# A nanobody at an acidic rim and a hydrophobic pocket

This site on a bacterial antibiotic biosynthesis monooxygenase poses two chemical problems at once. Its helical rim is rich in carboxylates, which need polar partners if water is displaced, while the pocket between the helices and the sheet is largely hydrophobic. A binder has to satisfy both within a small area. Every structure and outcome here comes from computation, with no experimental measurement behind it.

The target sequence: MSQIAIIVEFQLEPGKQAQFEKLIRAHAERSLKEEKGCLRFEVLQAIDSDGSLIADCIWLTELYESAEAVKEHEDSPRMPILGEAIGSLVANKRLIKAAII

The starting nanobody: QVQLVESGGGLVQAGGSLRLACIASGRTISDFYVAWFRQAPGKEREFVAAISRYKGYTYYGESVKGRFTISRDNAKNTVYLQMNRLKPEDTAVYFCAAIQDPWFFDFKPSSFDFWGQGTQVTVSS

Here is the predicted structure of the unmutated complex.
């Protein structure tokens, strides 16, 4: 079974990055600690080609051992709680799900 | 594409019970995070209950907690809403709704991609 990568780009509402980071870092930490199938979960500050920070733009890179591990993550009781908490902080999001080849 | 069809609505006396069914076709219901919403005349759709697609965690709106139970029967490709101790304020059209990829969502109607046509529940005094 292929490992699955999840890549998320968040565009945040102005002034919301500190609050968003607190919530999403806790989510990342809990996922890594509690889900054995969660192999990597990184929270990234977007930067441009010159290395300058792109304000209000945060990326996630996640790696799961299998499609089953992704289903377990998606099912977590923390997911709708997180969704509600971050809803007003996020202007747009884009999610990519990909199999490692 | 999944098609969702609700059934089991009707007229019931206050204090009574009904069981609604949300039957899926085209796809397996357990591939989806499923919720019930309801809409009374002139009001917005209100979250009622939800069940997660893998472990079957359940969630309830505050006004129905303790009275309603959501469950899933994968063999029948169906999600149920058992409604007990019904009150006149439970009168509404009840909708089944689903999300396939439940990432960063909440229990607002805008989070749900697939909807049934609804079934009327009327609770008389």
């Amino acid at each position: 079974m292929s490992q699955i990568a999840i890549i998320v780009e968040f565009q945040l509402e102005p002034g919301k990055q500190a609050q968003f980071e607190k919530l999403i870092r806790a989510h990342a930490e809990r996922s890594l600690k509690e889900e054995k199938g969660c192999l990597r979960f990184e929270v990234l500050q977007a930067i441009d080609s010159d290395g300058s920070l792109i304000a209000d733009c945060i990326w996630l890179t996640e790696l799961y051992e299998s499609a089953e591990a992704v289903k377990e993550h998606e099912d977590s009781p923390r997911m709708p709680i997180l969704g509600e908490a971050i809803g007003s902080l996020v202007a747009n999001k884009r999610l990519i799900k990909a199999a490692i080849i | 594409q999944v098609q969702l069809v609700e059934s089991g609505g009707g007229l019931v006396q206050a204090g009574g019970s009904l069981r609604l069914a949300c039957i899926a076709s085209g796809r397996t219901i357990s591939d989806f995070y499923v919720a019930w919403f309801r809409q009374a005349p002139g009001k917005e759709r209100e979250f009622v209950a939800a069940i997660s697609r893998y472990k079957g965690y359940t969630y309830y709106g505050e006004s129905v907690k303790g009275r309603f139970t959501i469950s899933r029967d994968n063999a029948k490709n169906t999600v149920y809403l058992q409604m007990n101790r019904l009150k006149p304020e439970d009168t509404a059209v009840y909708f089944c709704a689903a999300i396939q990829d439940p990432w960063f969502f909440d229990f607002k109607p805008s989070s749900f991609d697939f909807w049934g046509q609804g079934t009327q529940v009327t609770v008389s005094s």

Residues are numbered sequentially along each chain, not by an antibody scheme. At the start, the binder's CDR2 loop gathers around target D75, with S52 and the backbone of residues 53 to 55 forming hydrogen bonds. From CDR3, W103 and F104 occupy the pocket, while F105 and F107 rest against target P80. Each variant is made from the best design so far, the incumbent, and compared with it.

## The CDR2 and CDR3 loops

R53N/F105L comes out far behind in the prediction. In the incumbent, binder R53 forms a salt bridge with target E74, and F105 lies against target P80. The variant removes that charge and that ring together. It cannot be placed reliably on the target, so neither change can be singled out.

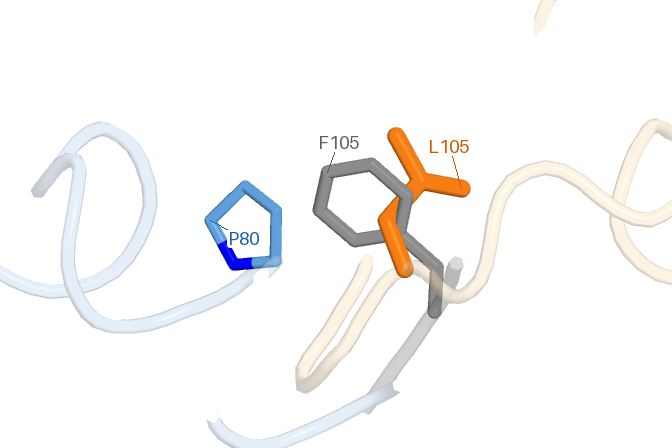
F105L beside target P80, with the old side chain in gray, the new one in orange and the target in blue. Throughout, dashed lines are the polar contacts of just the one model drawn; some don't hold up in repeat predictions, and the text doesn't count them.

With R53P/W103Y, predicted affinity is much lower, and no dependable binding geometry emerges. Proline has no backbone NH, so it may disrupt the hydrogen bond from binder residue 53 to target D75. Tyrosine also reshapes a side chain that touches target I6, H73, M79 and L95 and hydrogen bonds to E74. Either could matter.

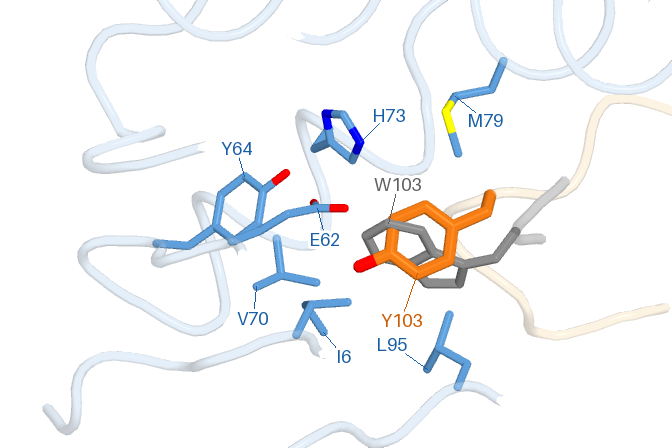
W103Y, laid onto the earlier design's pose, among target I6, E62, Y64, H73, M79 and L95.

S52K/Y59F is expected to be a much weaker binder, and its placement is uncertain. Binder S52 hydrogen bonds to target D75, and Y59 leans on target P80. Lysine complements aspartate in charge but may be too long for a serine's space. That remains an inference, since Y59 loses its hydroxyl at the same time.

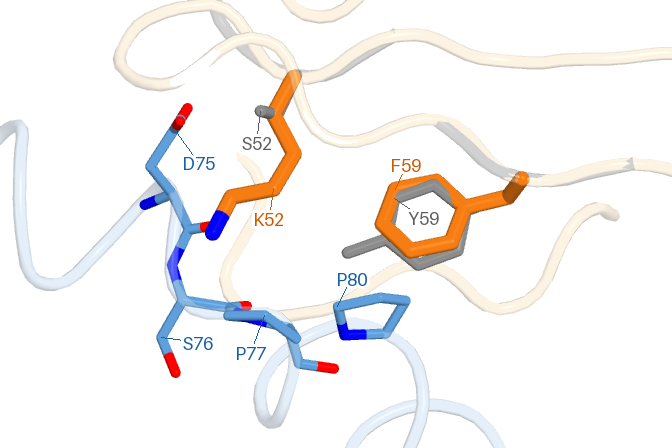
S52K/Y59F, laid onto the earlier design's pose, with target D75, S76, P77 and P80.

The modelled interaction gets far weaker with Y33R/K55E, which yields no trustworthy complex. Binder Y33, in CDR1, only grazes target P80, and K55 bonds to target D75 through its backbone. Glutamate could keep that bond, but it brings negative charge to an acidic rim. Repulsion is plausible, although the new arginine may also contribute.

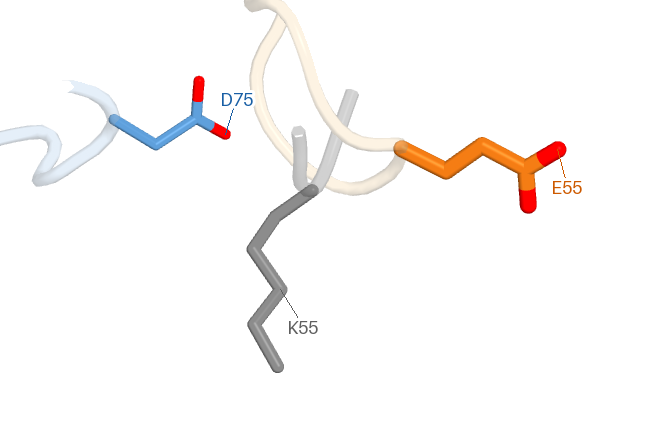
K55E, laid onto the earlier design's pose, next to target D75.

For Y57F/W103K, predicted affinity falls sharply, and the binding mode is unresolved. Binder Y57, which covers target D75 and P77, loses only a hydroxyl. The change at 103 is more drastic, offering a charged amine to a partly hydrophobic pocket near target K93. Burying that charge could be costly, but the pair does not isolate it.

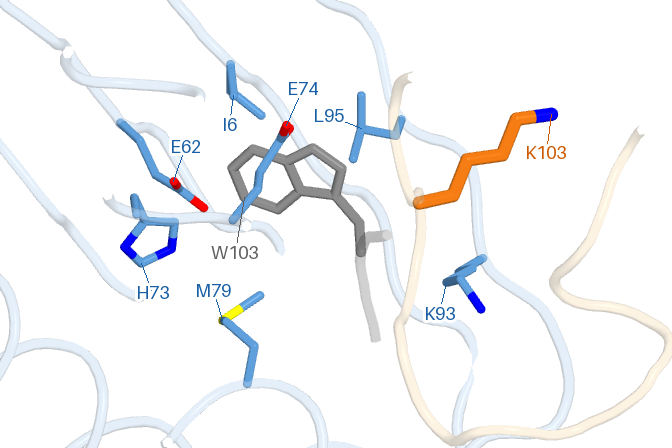
W103K with target I6, E62, H73, E74, M79, K93 and L95.

## The rim around target D75 and P80

Y57T alone puts the design far behind in the prediction, without a credible pose. Threonine keeps a hydroxyl but is short and branches next to the backbone. It may be unable to reach the surface of target D75 and P77 that the binder's tyrosine covers.

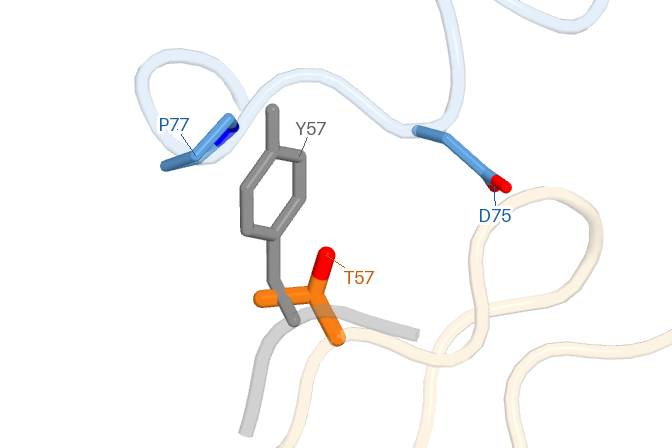
Y57T beside target D75 and P77.

F107I is expected to bind much more weakly. Binder F107 rests on target P80, and with isoleucine the complex no longer has a well-defined arrangement. Aromatic faces stack well against proline rings, so the result suggests that shape matters here as well as hydrophobicity.

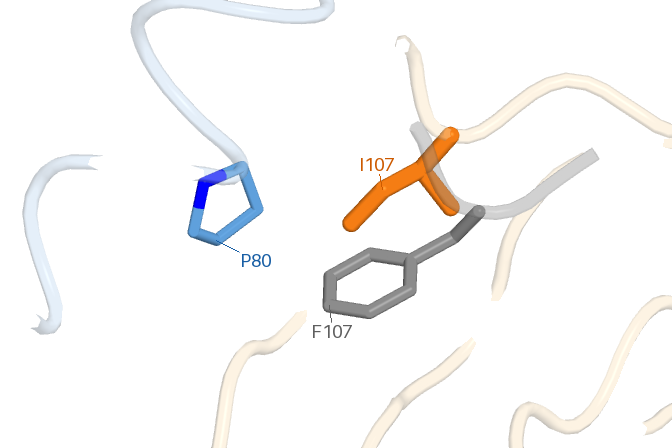
F107I next to target P80.

R53S comes out ahead in the prediction and becomes the incumbent. The binder's arginine makes a salt bridge with target E74 but also sits near the like charge of target K97. Serine gives up both, keeps the backbone bond to target D75 and adds a side-chain hydrogen bond to it. A small donor seems to suit this spot better, even at the price of a salt bridge.

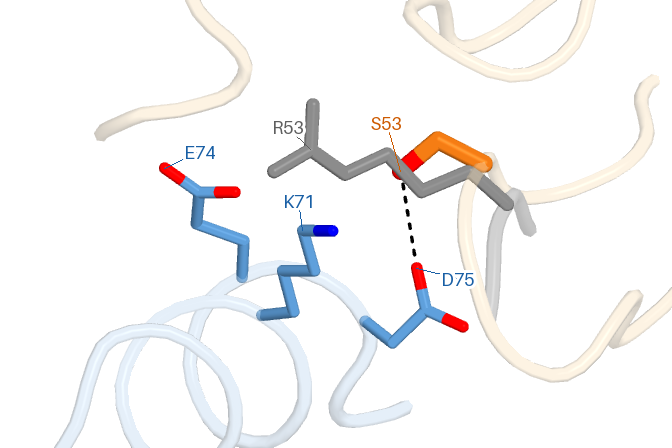
R53S with target K71, E74 and D75.

Adding Y54Q/K55R lowers predicted affinity. Binder R55 gains a salt bridge with target E72, but Q54 loses the tyrosine's contact with that residue while still touching K71 and D75. Both backbone bonds to D75 survive, and binder W103 and F104 pick up target Y64 and I24, respectively. The ring's coverage of the helix may be worth more than these gains.

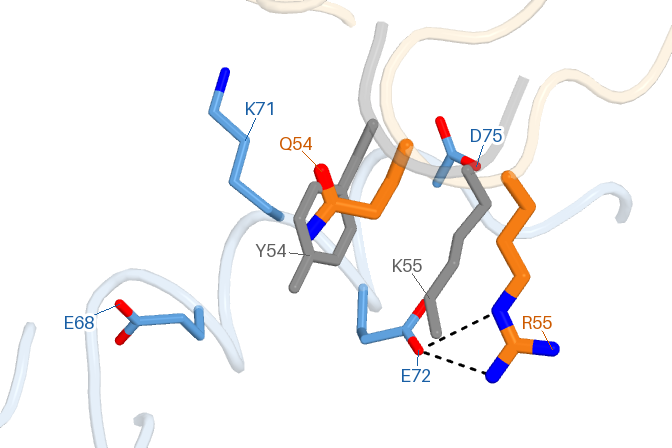
Y54Q/K55R along target E68, K71, E72 and D75.

## The pocket and its flanks

F32Y/W103F makes the modelled interaction far weaker and leaves its geometry in doubt. Binder F32 has no lasting target contact, which makes position 103 the likelier cause. Phenylalanine lacks the side-chain donor with which tryptophan can hydrogen bond to target E74. An indirect effect of Y32 on loop shape is also possible.

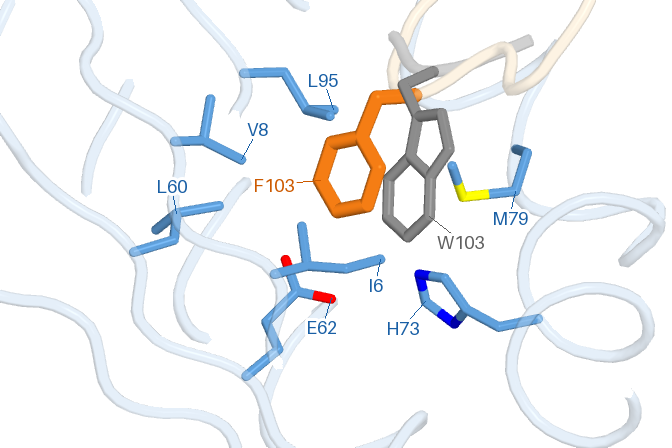
W103F among target I6, V8, L60, E62, H73, M79 and L95.

Predicted affinity is higher for Y57R/D106S, which takes over as the incumbent. Binder R57 keeps the contact with target P77 but not D75, and S53 loses its side-chain bond to D75. S106 touches target E84 as the aspartate did, and binder K108 now forms a salt bridge with E84. Both changes make the binder less negative against an acidic surface, a plausible benefit that cannot be divided between them.

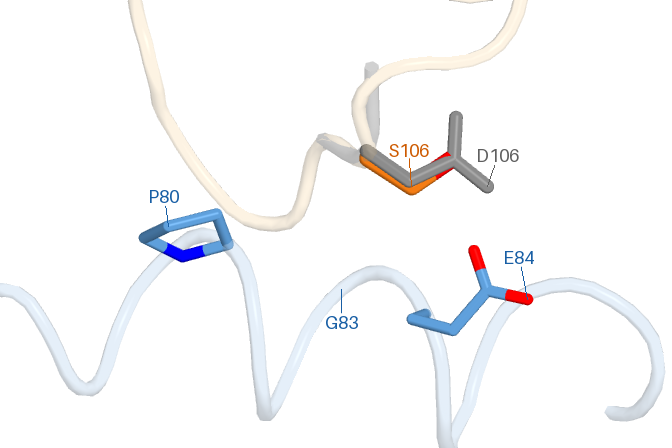
D106S beside target P80, G83 and E84.

R57E/Y59N is expected to be a weaker binder. Binder E57 gives up target P77 and only brushes D75, a like charge, while N59 loses the tyrosine's contact with target P80. Binder S52 gains contact with D75, but hydrogen bonds from Y33 to the target's E74 backbone and from Y54 to target E68 disappear. Uncovering the prolines and adding negative charge may both loosen the rim.

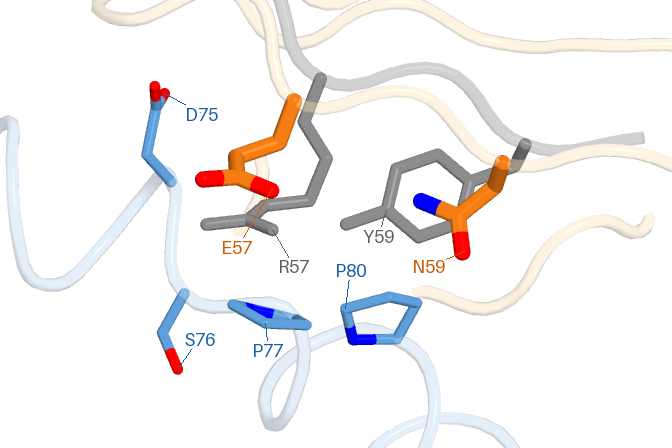
R57E/Y59N with target D75, S76, P77 and P80.

F104W/F105W falls far behind in the prediction. Binder F104 nests among target V8, F10, L60, L82, I86 and K93. Tryptophan there gains M79 but loses V8, I86 and K93, while W105 stays on target P80. Binder W103 also loses its hydrogen bond to target E74, and new contacts from binder Y33, S106 and F107 do not compensate. The larger rings probably seat CDR3 differently in the pocket.

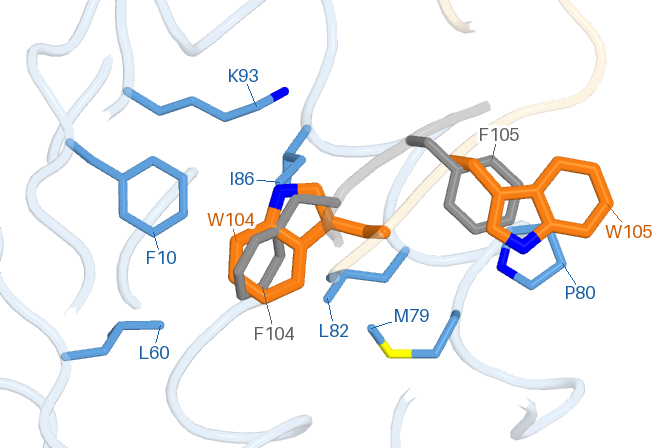
F104W/F105W with target F10, L60, M79, P80, L82, I86 and K93.

With F104K/K108F, the modelled interaction gets much weaker, and no convincing pose is found. The binder trades its pocket-filling ring for a charge and gives up the lysine that pairs with target E84. Each change puts the opposite kind of chemistry where a partner was well matched, so either could explain the loss.

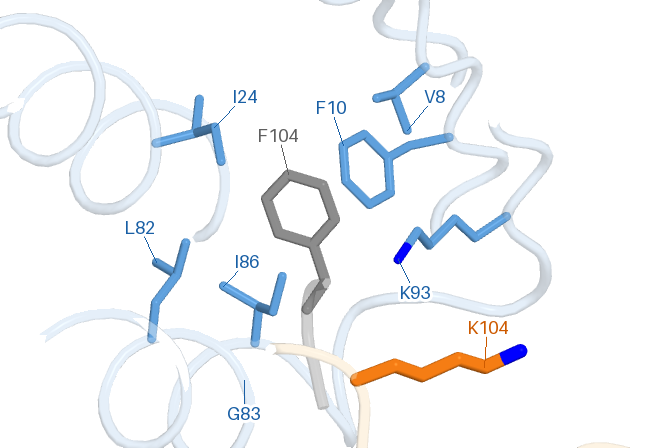
F104K among target V8, F10, I24, L82, I86 and K93.

## The surface around target E74

S53K/Y54R has far lower predicted affinity, and its position on the target is uncertain. Binder S53 by now makes little contact with target D75, whereas Y54 hydrogen bonds to target E68 and lies across K71, E72 and D75. Two long cations may crowd the loop or repel K71. Positive charge alone does not appear to be enough on this acidic rim.

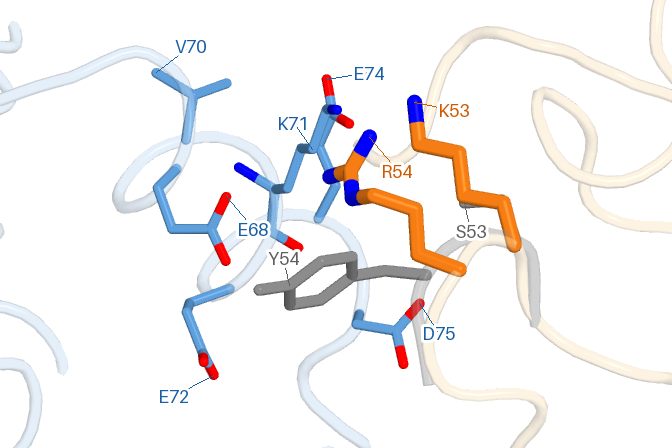
S53K/Y54R, laid onto the earlier design's pose, with target E68, K71, E72, E74 and D75.

T28S/W103N is expected to be a stronger binder and is carried forward as the incumbent. Binder residue 28 has no persistent target contact in either form, so position 103 is the likelier source, though it is not isolated. Asparagine gives up target I6, Y64, H73 and M79, keeps L95 and the hydrogen bond to E74, and adds a backbone hydrogen bond with K93. Binder Y33 gains contact with E74 and a bond to the D75 backbone, and F104 reaches target I24. A compact, neutral hydrogen-bonding group may let its neighbours settle closer.

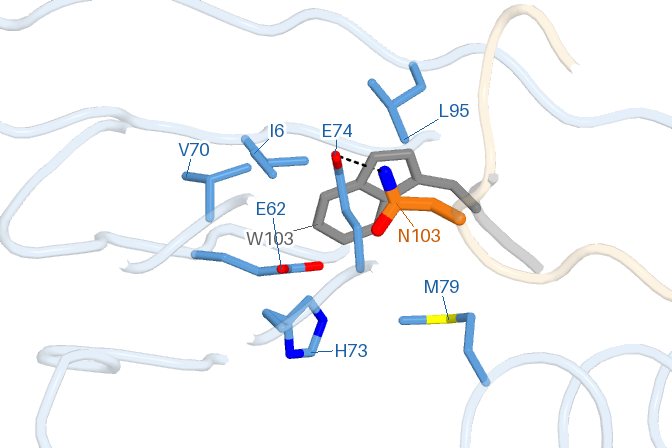
W103N with target I6, E62, H73, E74, M79 and L95.

F105Y makes the modelled interaction far weaker. Both rings touch target M79 and P80, so the local contacts do not explain the difference. Binder Y33, however, loses its contact with target E74 and its hydrogen bonds to the backbone of E74 and D75. The added hydroxyl may displace this neighbouring tyrosine.

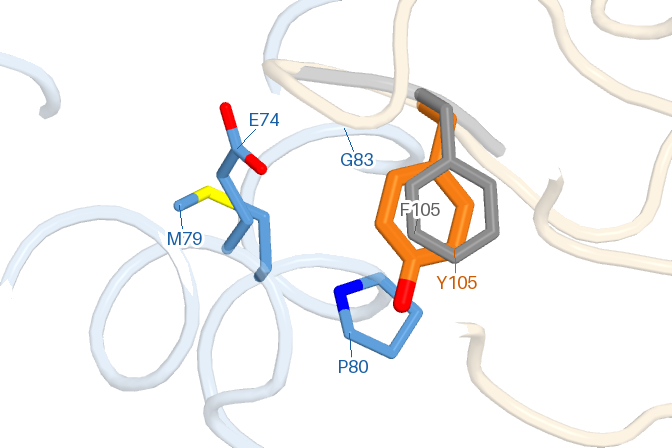
F105Y beside target E74, M79, P80 and G83.

D101E/N103F comes out far behind in the prediction. Binder D101 forms a salt bridge with target K93 despite lying near target E74, whereas the longer glutamate merely skims L95. F103 regains target I6 and H73 but loses the hydrogen bonds to E74 and K93. The extra nonpolar contact apparently cannot pay for the polar interactions lost at the two positions.

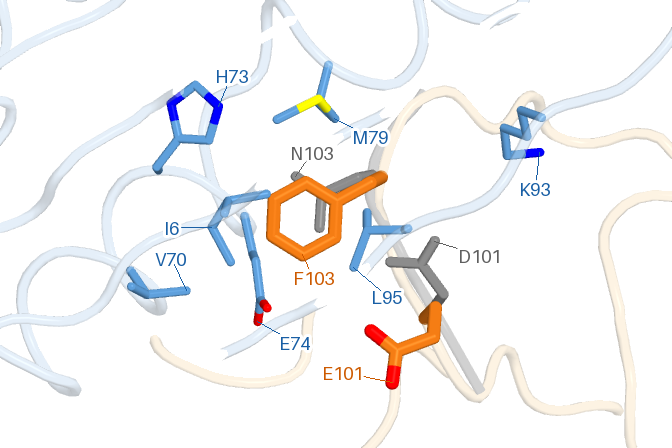
D101E/N103F with target I6, H73, E74, M79, K93 and L95.

## What this target wants from a binder

The best design overall carries T28S/R53S/Y57R/W103N/D106S. It comes out far ahead of the start in the prediction, with a confidently modelled interface.

Its sequence: QVQLVESGGGLVQAGGSLRLACIASGRSISDFYVAWFRQAPGKEREFVAAISSYKGRTYYGESVKGRFTISRDNAKNTVYLQMNRLKPEDTAVYFCAAIQDPNFFSFKPSSFDFWGQGTQVTVSS

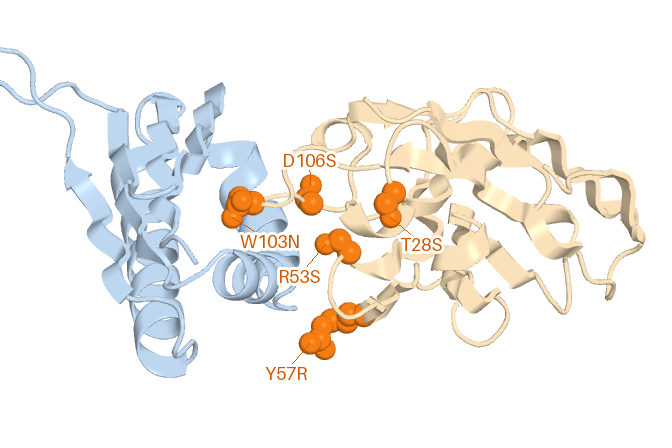
The whole final complex, with the target in pale blue, the binder in pale orange and the side chains that differ from the start as orange spheres.

Along the rim, the predictions favor hydrogen bonds to target D75 from binder S52 and the backbone of residues 53 to 55, with a small serine at 53. Binder Y54 covers the helix and bonds to target E68, while Y33 engages the backbone of target E74 and D75. Position 57 appears to need a side chain long enough to reach target P77, such as arginine.

In the pocket, they favor phenylalanine at binder 104, flanked by asparagine at 103 for target E74 and aspartate at 101 for target K93. Around target P80 they favor binder Y59, F105 and F107, and beside target E84 a neutral serine at 106.

The clearest changes to avoid are threonine at 57, isoleucine at 107 and tyrosine at 105, each of which lowers predicted affinity sharply by itself. Paired changes also argue, less directly, against new negative charge in CDR2, lysine at 52 or 53, lysine in the pocket, phenylalanine at 103 and larger rings at 104 and 105. The favored designs match the size and polarity of each side chain to its own patch of the target.